The target was the ribonuclease P protein component from a Burkholderiales bacterium.

Target sequence: MTAGAMSSRKAVLKKAADFQRVMSQGRRKQGRWLVLSATGGTSEGARLGLVVAKRLAKRAVDRNTIKRILRESFRRVATDLAAVDVVMRLRQPWPEEARADLAVEARRLLGEIK

Starting nanobody, numbered sequentially along the chain: QVQLVESGGGLVQPRGSLRLSCAASGFTDSIFAMSWYRQAPGKEREMVSTIMFFDDETNYSDSVKGRFTISRDNAKNTVYLHMNSLKPEDTAVYYCNAYTYYGSPWGQGTQVTVSS

Co-folded model of the target and the binder:
């Protein structure tokens, strides 16, 4: 029962019920590329769920790139967040050259949920 | 409104196979995930498997991993649970559950009985 093992397992939202709870009951913040929803969690740290729909990013490599950017943005601020559950959802297609803009927006929205 | 109808349950021998179906109707565009749950007598309802409609990512409980497969018919609003290597402890009522932004309707359940 190490902190690393608990953090790794509990930092990710996987259950559909958790996604539903956060998206339906959570506070919503919207940017150009993302909708962020957040509500109080049930564990010792912040957890992240990602929604990158195939209709907005058809190639798997693009979806993986977007997810990686969002996970990194979350990881950089996660220790400063209370025990909240967060869902970040891509709301429109984005051009690949906007990678830095996506990361900046993700961190801005994460700062707004405090 | 979403309605769910399960089918395919029955009596099966140990190590046997069974395929459950869950057909969704109504305002199905609101569904973002579908799950199978099960409840044995005297036990809590537990998640068995989930498929996320956004990207078809699947998850399984540890008790069924490697034996059960969840799949989805993209042309229809139907989700399947293919159960292999069945054990007596898999005996339960199996429920389909759809997740929408406004609610999580359940089907009526279908009984699976694995004889000991």
């Amino acid at each position: 029962m190490t902190a690393g093992a608990m953090s790794s397992r509990k930092a990710v939202l996987k259950k559909a019920a958790d996604f539903q709870r956060v998206m339906s009951q959570g506070r919503r913040k919207q940017g150009r590329w993302l909708v962020l929803s957040a509500t109080g969690g049930t564990s010792e740290g912040a957890r992240l769920g990602l929604v990158v729909a195939k209709r907005l990013a058809k190639r798997a490599v693009d979806r993986n790139t977007i997810k990686r950017i969002l996970r990194e943005s979350f990881r950089r601020v996660a220790t400063d967040l209370a025990a909240v559950d967060v869902v970040m959802r891509l709301r429109q297609p984005w051009p690949e050259e906007a990678r830095a803009d996506l990361a900046v927006e993700a961190r801005r929205l994460l700062g707004e949920i405090k | 409104q979403v309605q769910l109808v399960e089918s395919g349950g029955g009596l099966v021998q140990p190590r046997g196979s069974l395929r459950l179906s869950c057909a969704a109707s109504g305002f199905t565009d609101s569904i973002f995930a579908m799950s199978w749950y099960r409840q044995a007598p005297g036990k809590e309802r537990e998640m068995v498997s989930t498929i996320m409609f956004f990207d078809d990512e699947t998850n399984y409980s540890d008790s069924v991993k490697g034996r059960f497969t969840i799949s989805r018919d993209n042309a229809k609003n139907t989700v399947y649970l293919h159960m292999n290597s069945l054990k007596p402890e898999d005996t339960a009522v199996y429920y389909c559950n759809a997740y929408t932004y406004y609610g999580s309707p359940w089907g009526q359940g279908t009984q699976v009985t694995v004889s000991s």

All structures were computed, as was every verdict on whether a change helped or harmed binding; nothing was measured.

## Mutant 1

The nanobody received Phe32→His in CDR1 and Tyr101→His in CDR3. Phe32 had rested against the target's Gln20 and Met23, and Tyr101 against Met23. The mutant scored far below the starting design, which remained the reference. It could not be placed reliably on the target, perhaps because a smaller, more polar ring at one or both positions made a poorer partner for the methionine.

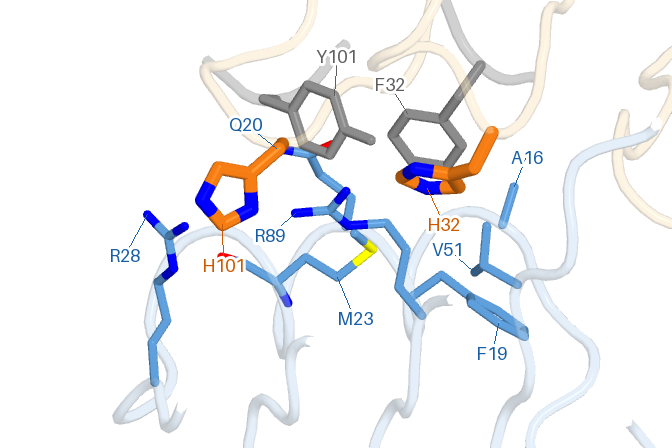
Phe32→His and Tyr101→His near the target's Phe19, Gln20 and Met23, with old side chains in gray, new ones in orange and target residues in blue. Only one of the repeated predictions is pictured each time, with dashes for its possible hydrogen bonds; some don't hold up in repeat predictions, and the text doesn't count them.

## Mutant 2

Phe32→Ile replaced the ring lying against the target's Gln20 and Met23, while Thr100→Arg altered a CDR3 residue whose backbone hydrogen-bonded to Gln20. The pair scored below the reference, and its binding mode was uncertain. Isoleucine lacks a flat aromatic face and arginine adds bulk and charge, so either could have been responsible.

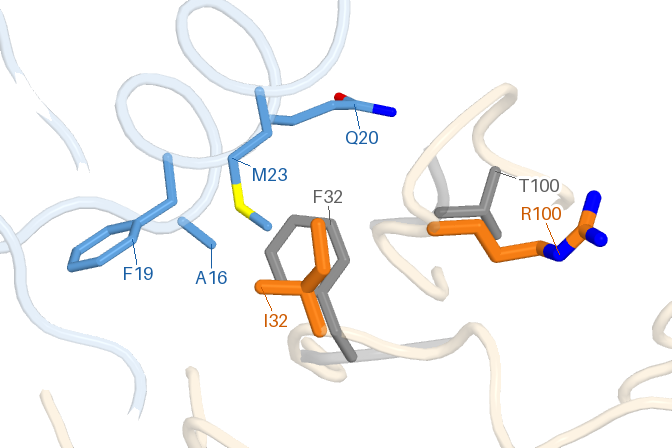
Phe32→Ile and Thr100→Arg with the target's Ala16, Phe19, Gln20 and Met23.

## Mutant 3

This mutant combined Phe54→Tyr in CDR2 with Tyr99→Phe and Tyr102→Arg in CDR3. Phe54 had touched the target's Val51 and Ala53 and formed a backbone-to-backbone hydrogen bond with its Lys54. Tyr99 had covered the target's Ala16 and Ala17, and Tyr102 had no consistent partner.

It scored above the reference and replaced it, carrying all three changes forward. Tyr54 kept the old contacts, Phe99 additionally reached Gln20, and Arg102 also lacked a lasting contact. The nanobody's Ser104 lost its hydrogen bond to Gln20. A purely nonpolar ring may have suited the two alanines, but no change was tested alone.

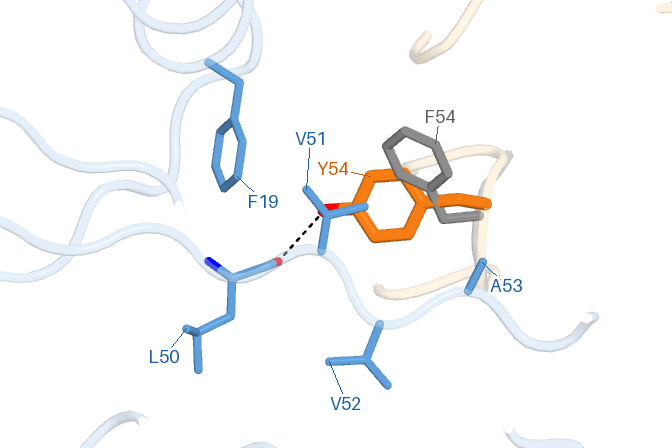
Phe54→Tyr beside the target's Phe19, Val51 and Ala53.

## Mutant 4

Phe32→Leu was the only change, at a ring that now touched the target's Phe19 as well as Gln20 and Met23. The result scored far below the reference and yielded no dependable complex. Since leucine is also hydrophobic, the site probably needed phenylalanine's size and flat shape, which suit packing against another ring and a methionine.

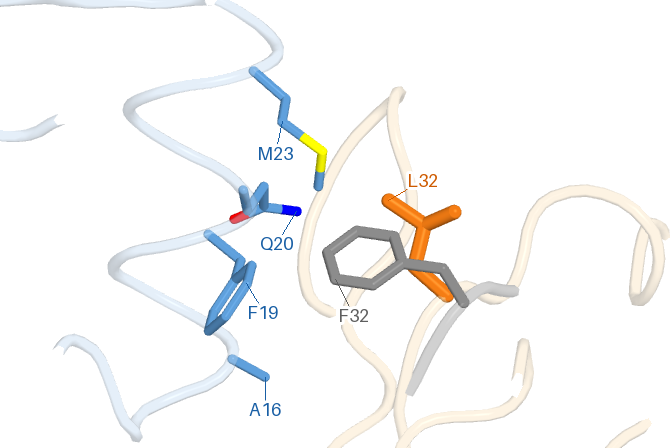
Phe32→Leu, superposed on the earlier pose, with the target's Phe19, Gln20 and Met23.

## Mutant 5

Asn59→Trp, in CDR2, altered a residue in contact with the target's Lys14. With it came Phe99→Leu, at the ring over Ala16, Ala17 and Gln20, and Thr100→Asn, at the backbone bond to Gln20. Together they scored far below the reference, leaving the docking unresolved. Crowding by tryptophan or thinner coverage of the target helix by leucine could have contributed.

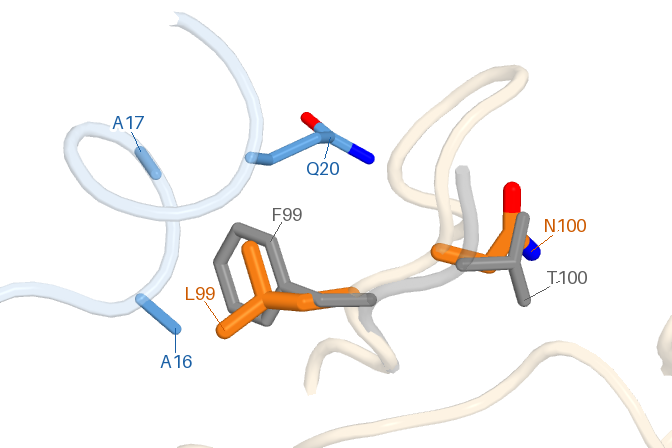
Phe99→Leu and Thr100→Asn, overlaid on the earlier pose, near the target's Ala16, Ala17 and Gln20.

## Mutant 6

The changes were Thr50→Ile, Asp55→Glu and Tyr101→Trp. In CDR2, Thr50 had grazed the target's Ala16 and Asp55 had formed a salt bridge with its Lys67; in CDR3, Tyr101 had leaned on Met23. This combination scored far below the reference, with no trustworthy placement. Each new side chain was larger, suggesting a problem of fit that could not be traced to one position.

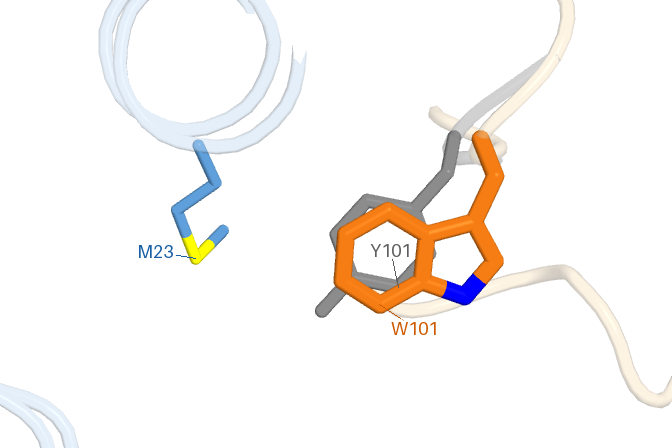
Tyr101→Trp beside the target's Met23, shown on the earlier pose.

## Mutant 7

Phe32→Ile and Thr100→Arg returned, joined by Asp55→Gly. The old residues had supplied the ring against the target's Phe19, Gln20 and Met23, a backbone bond to Gln20 and a salt bridge to Lys67, respectively. The mutant scored far below the reference, and its orientation was unclear. Losing the acid may have compounded the loss of the ring, although the background also differed from that of mutant 2.

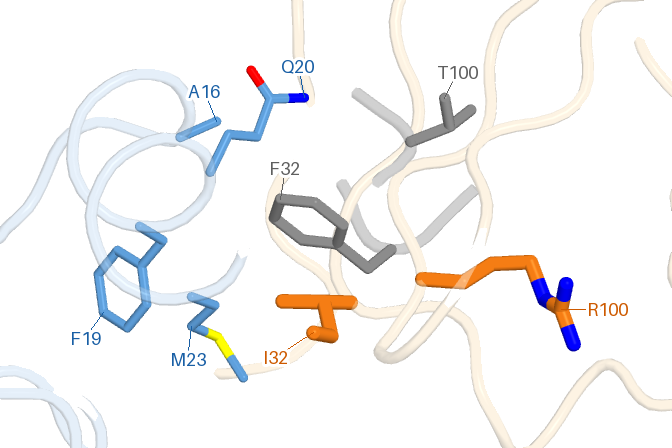
Phe32→Ile and Thr100→Arg among the target's Ala16, Phe19, Gln20 and Met23.

## Mutant 8

Asn59→Gly removed the side chain lying against the target's Lys14. That alone scored far below the reference and left no convincing binding mode. The contact may have mattered more than it appeared to, or glycine's flexibility may have loosened this end of CDR2.

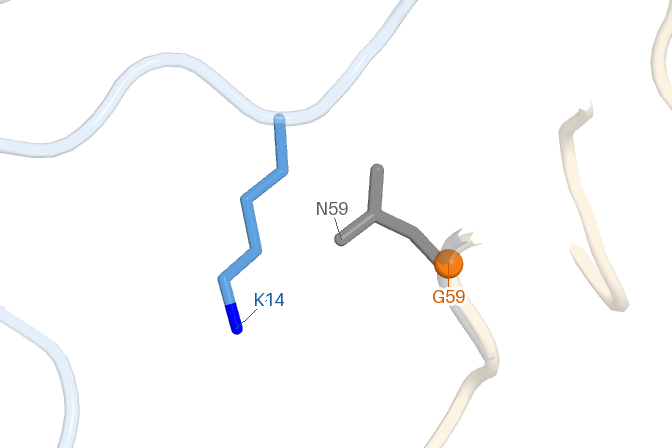
Asn59→Gly next to the target's Lys14, superposed on the earlier pose.

## Mutant 9

Phe32→Trp enlarged the ring facing the target's Phe19, Gln20 and Met23. Ser35→Gln lengthened a CDR1 residue that had brushed Ala16, and Thr100→Ser trimmed the residue whose backbone bonded to Gln20. Far below the reference was where this mutant scored, and the complex was poorly defined. Tryptophan or glutamine may have overfilled the space beside the target helix.

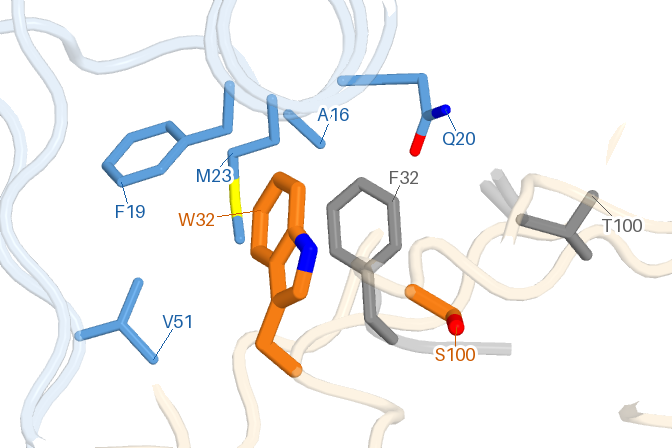
Phe32→Trp and Thr100→Ser with the target's Ala16, Phe19, Gln20 and Met23.

## Mutant 10

Thr50→Gly and Asn59→Asp altered the residues by the target's Ala16 and Lys14, while Phe99→Tyr restored the original ring over Ala16 and Ala17. The three scored far below the reference, without a reliable docked structure. Tyr99 had been compatible with docking in the starting design, so the CDR2 changes seemed likelier causes, even though aspartate might be expected to suit a lysine.

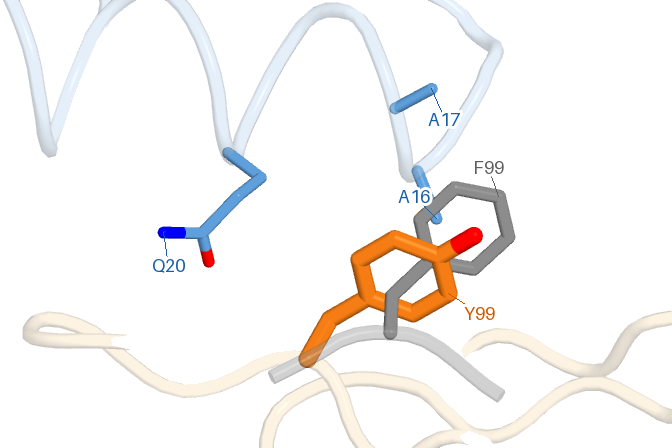
Phe99→Tyr over the target's Ala16, Ala17 and Gln20.

## Mutant 11

Met52→Ile changed the CDR2 residue touching the target's Phe19. It accompanied Phe99→Val, at the ring over Ala16, Ala17 and Gln20, and Thr100→Trp, at the backbone bond to Gln20. The mutant scored far below the reference and could not be positioned with any certainty. Valine probably covered less of the helix, but the branched isoleucine or bulky tryptophan could also have fitted badly.

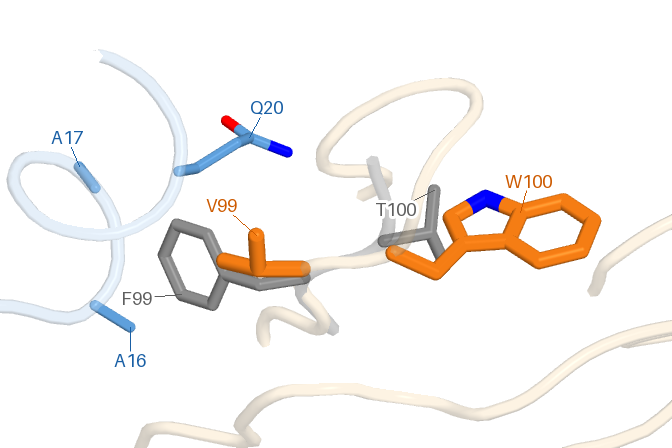
Phe99→Val and Thr100→Trp, overlaid on the earlier pose, with the target's Ala16, Ala17 and Gln20.

## Mutant 12

Ser104→Leu replaced a CDR3 residue that now made only glancing contact with the target's Gln20. It scored far below the reference, and no clear binding mode emerged. So faint a contact did not explain the drop; possibly the loop needed a small or polar residue here to hold its shape.

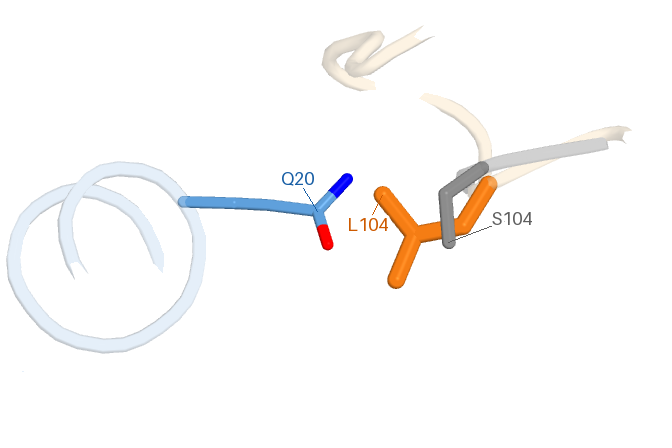
Ser104→Leu near the target's Gln20, shown on the earlier pose.

## Mutant 13

Met52→Leu and Tyr101→His altered the residues against the target's Phe19 and Met23, respectively. This mutant scored above the reference, and both changes were kept. Leu52 stayed against Phe19, while His101 left Met23 and only skimmed Ser24. The nanobody's Tyr54 gained a contact with Met23, perhaps because the smaller ring at 101 made room. That His101 was tolerated here also pointed to His32 as the likelier liability in mutant 1.

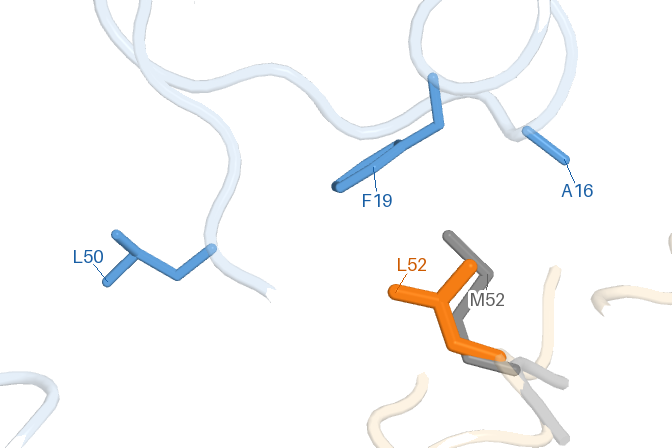
Met52→Leu beside the target's Ala16, Phe19 and Leu50.

## Mutant 14

His101→Tyr reversed one of those changes, at the residue skimming the target's Ser24, and left Leu52 in place. The reversal scored below the reference. Tyr101 returned to the target's Met23, and the nanobody's Tyr54 lost its contact there. Histidine was thus favored in this background, plausibly because the two tyrosines competed for the methionine and Tyr54 was the better partner.

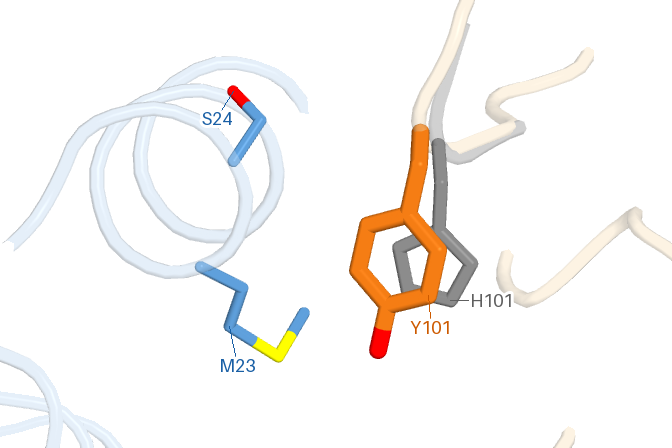
His101→Tyr with the target's Met23 and Ser24.

## Mutant 15

Glu57→Gln neutralized a CDR2 residue that had formed a salt bridge with the target's Lys67. The mutant scored far below the reference, and its placement became unreliable. Glutamine is almost the same size and shape as glutamate, so the missing negative charge was the likely cause.

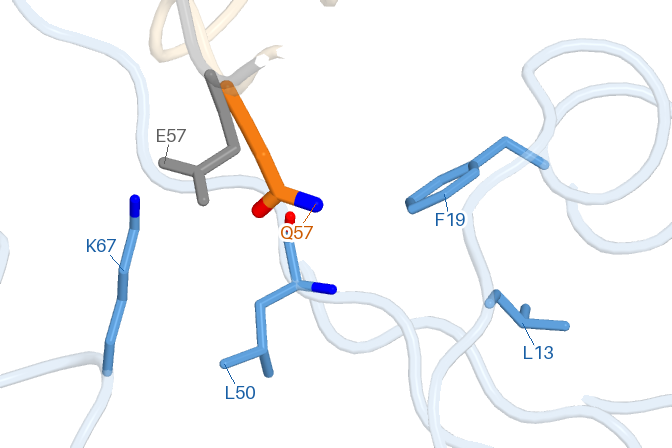
Glu57→Gln near the target's Leu13, Phe19, Leu50 and Lys67.

## Mutant 16

Gly103→Ile added a side chain to a CDR3 residue whose backbone hydrogen-bonded to the target's Gln20. Scoring above the reference, this mutant took its place. Ile103 kept the bond and gained no new contact, so the interface did not explain the improvement. A β-branched residue may have stiffened the loop in a suitable shape.

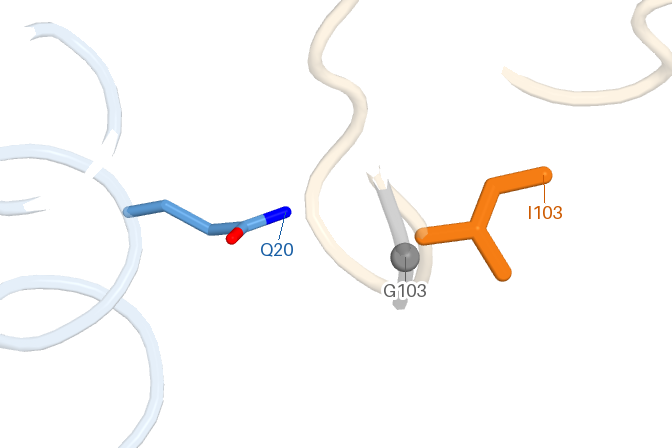
Gly103→Ile beside the target's Gln20.

## Mutant 17

Tyr54→Thr removed the ring touching the target's Met23, Val51 and Ala53, at the residue whose backbone bonded to its Lys54. Phe99→Glu put an acid in place of the ring over Ala16, Ala17 and Gln20. The pair scored far below the reference and gave no credible complex. Both changes gave up nonpolar surface, and the alanines offered nothing to balance a charge, so either may have been costly.

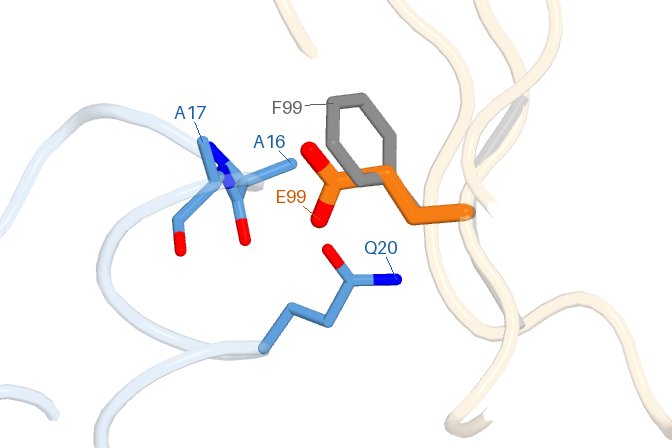
Phe99→Glu, superposed on the earlier pose, with the target's Ala16, Ala17 and Gln20.

## Mutant 18

Phe32→Gly deleted the ring against the target's Phe19, Gln20 and Met23. Asp56→Trp replaced a CDR2 acid that had lain along the target's Lys54 and formed a salt bridge with it. This mutant scored far below the reference, with its docking left in doubt. Losing the ring probably hurt, as in mutant 4, but the acid's share could not be separated.

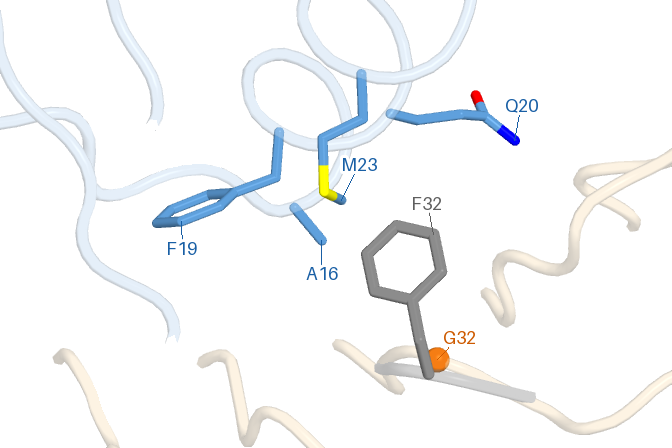
Phe32→Gly, overlaid on the earlier pose, near the target's Phe19, Gln20 and Met23.

## Final design

Mutant 16 was the best overall. It carried Met52→Leu, Phe54→Tyr, Tyr99→Phe, Tyr101→His, Tyr102→Arg and Gly103→Ile, scored far above the starting design and had a confidently predicted interface.

Final sequence: QVQLVESGGGLVQPRGSLRLSCAASGFTDSIFAMSWYRQAPGKEREMVSTILFYDDETNYSDSVKGRFTISRDNAKNTVYLHMNSLKPEDTAVYYCNAFTHRISPWGQGTQVTVSS

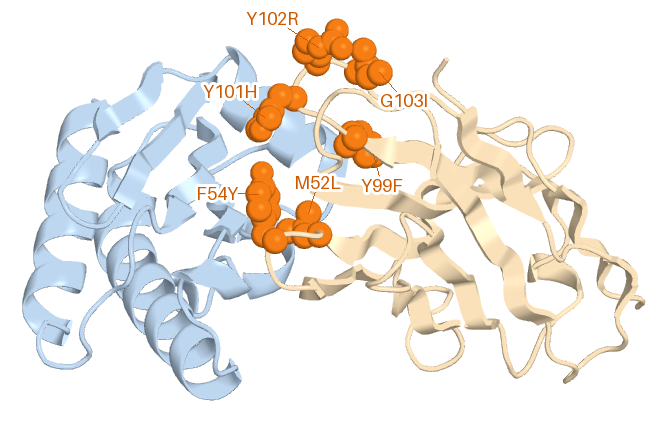
The final complex, with the target in pale blue, the nanobody in pale orange and side chains that differ from the start as orange spheres.

## What the predictions favored

The predictions favored nonpolar cover for the target helix from Ala16 to Met23. The nanobody's Phe32 met Phe19, Gln20 and Met23, and every mutant replacing it scored lower. Phe99 covered the alanines, Leu52 met Phe19, and Tyr54 spanned Met23, Val51 and Ala53. Histidine was preferred to tyrosine at 101, apparently leaving Met23 accessible to Tyr54.

The target's lysines favored an acidic CDR2, with Asp55 and Glu57 paired to Lys67 and Asp56 to Lys54; the evidence was clearest for Glu57. Backbone hydrogen bonds tied the nanobody's Tyr54 to the target's Lys54, and its Thr100 and Ile103 to Gln20. Isoleucine outperformed glycine at 103.

The clearest things to avoid in the nanobody were an aliphatic residue at 32, a neutral one at 57, glycine at 59 and leucine at 104, each of which sharply lowered predicted binding on its own.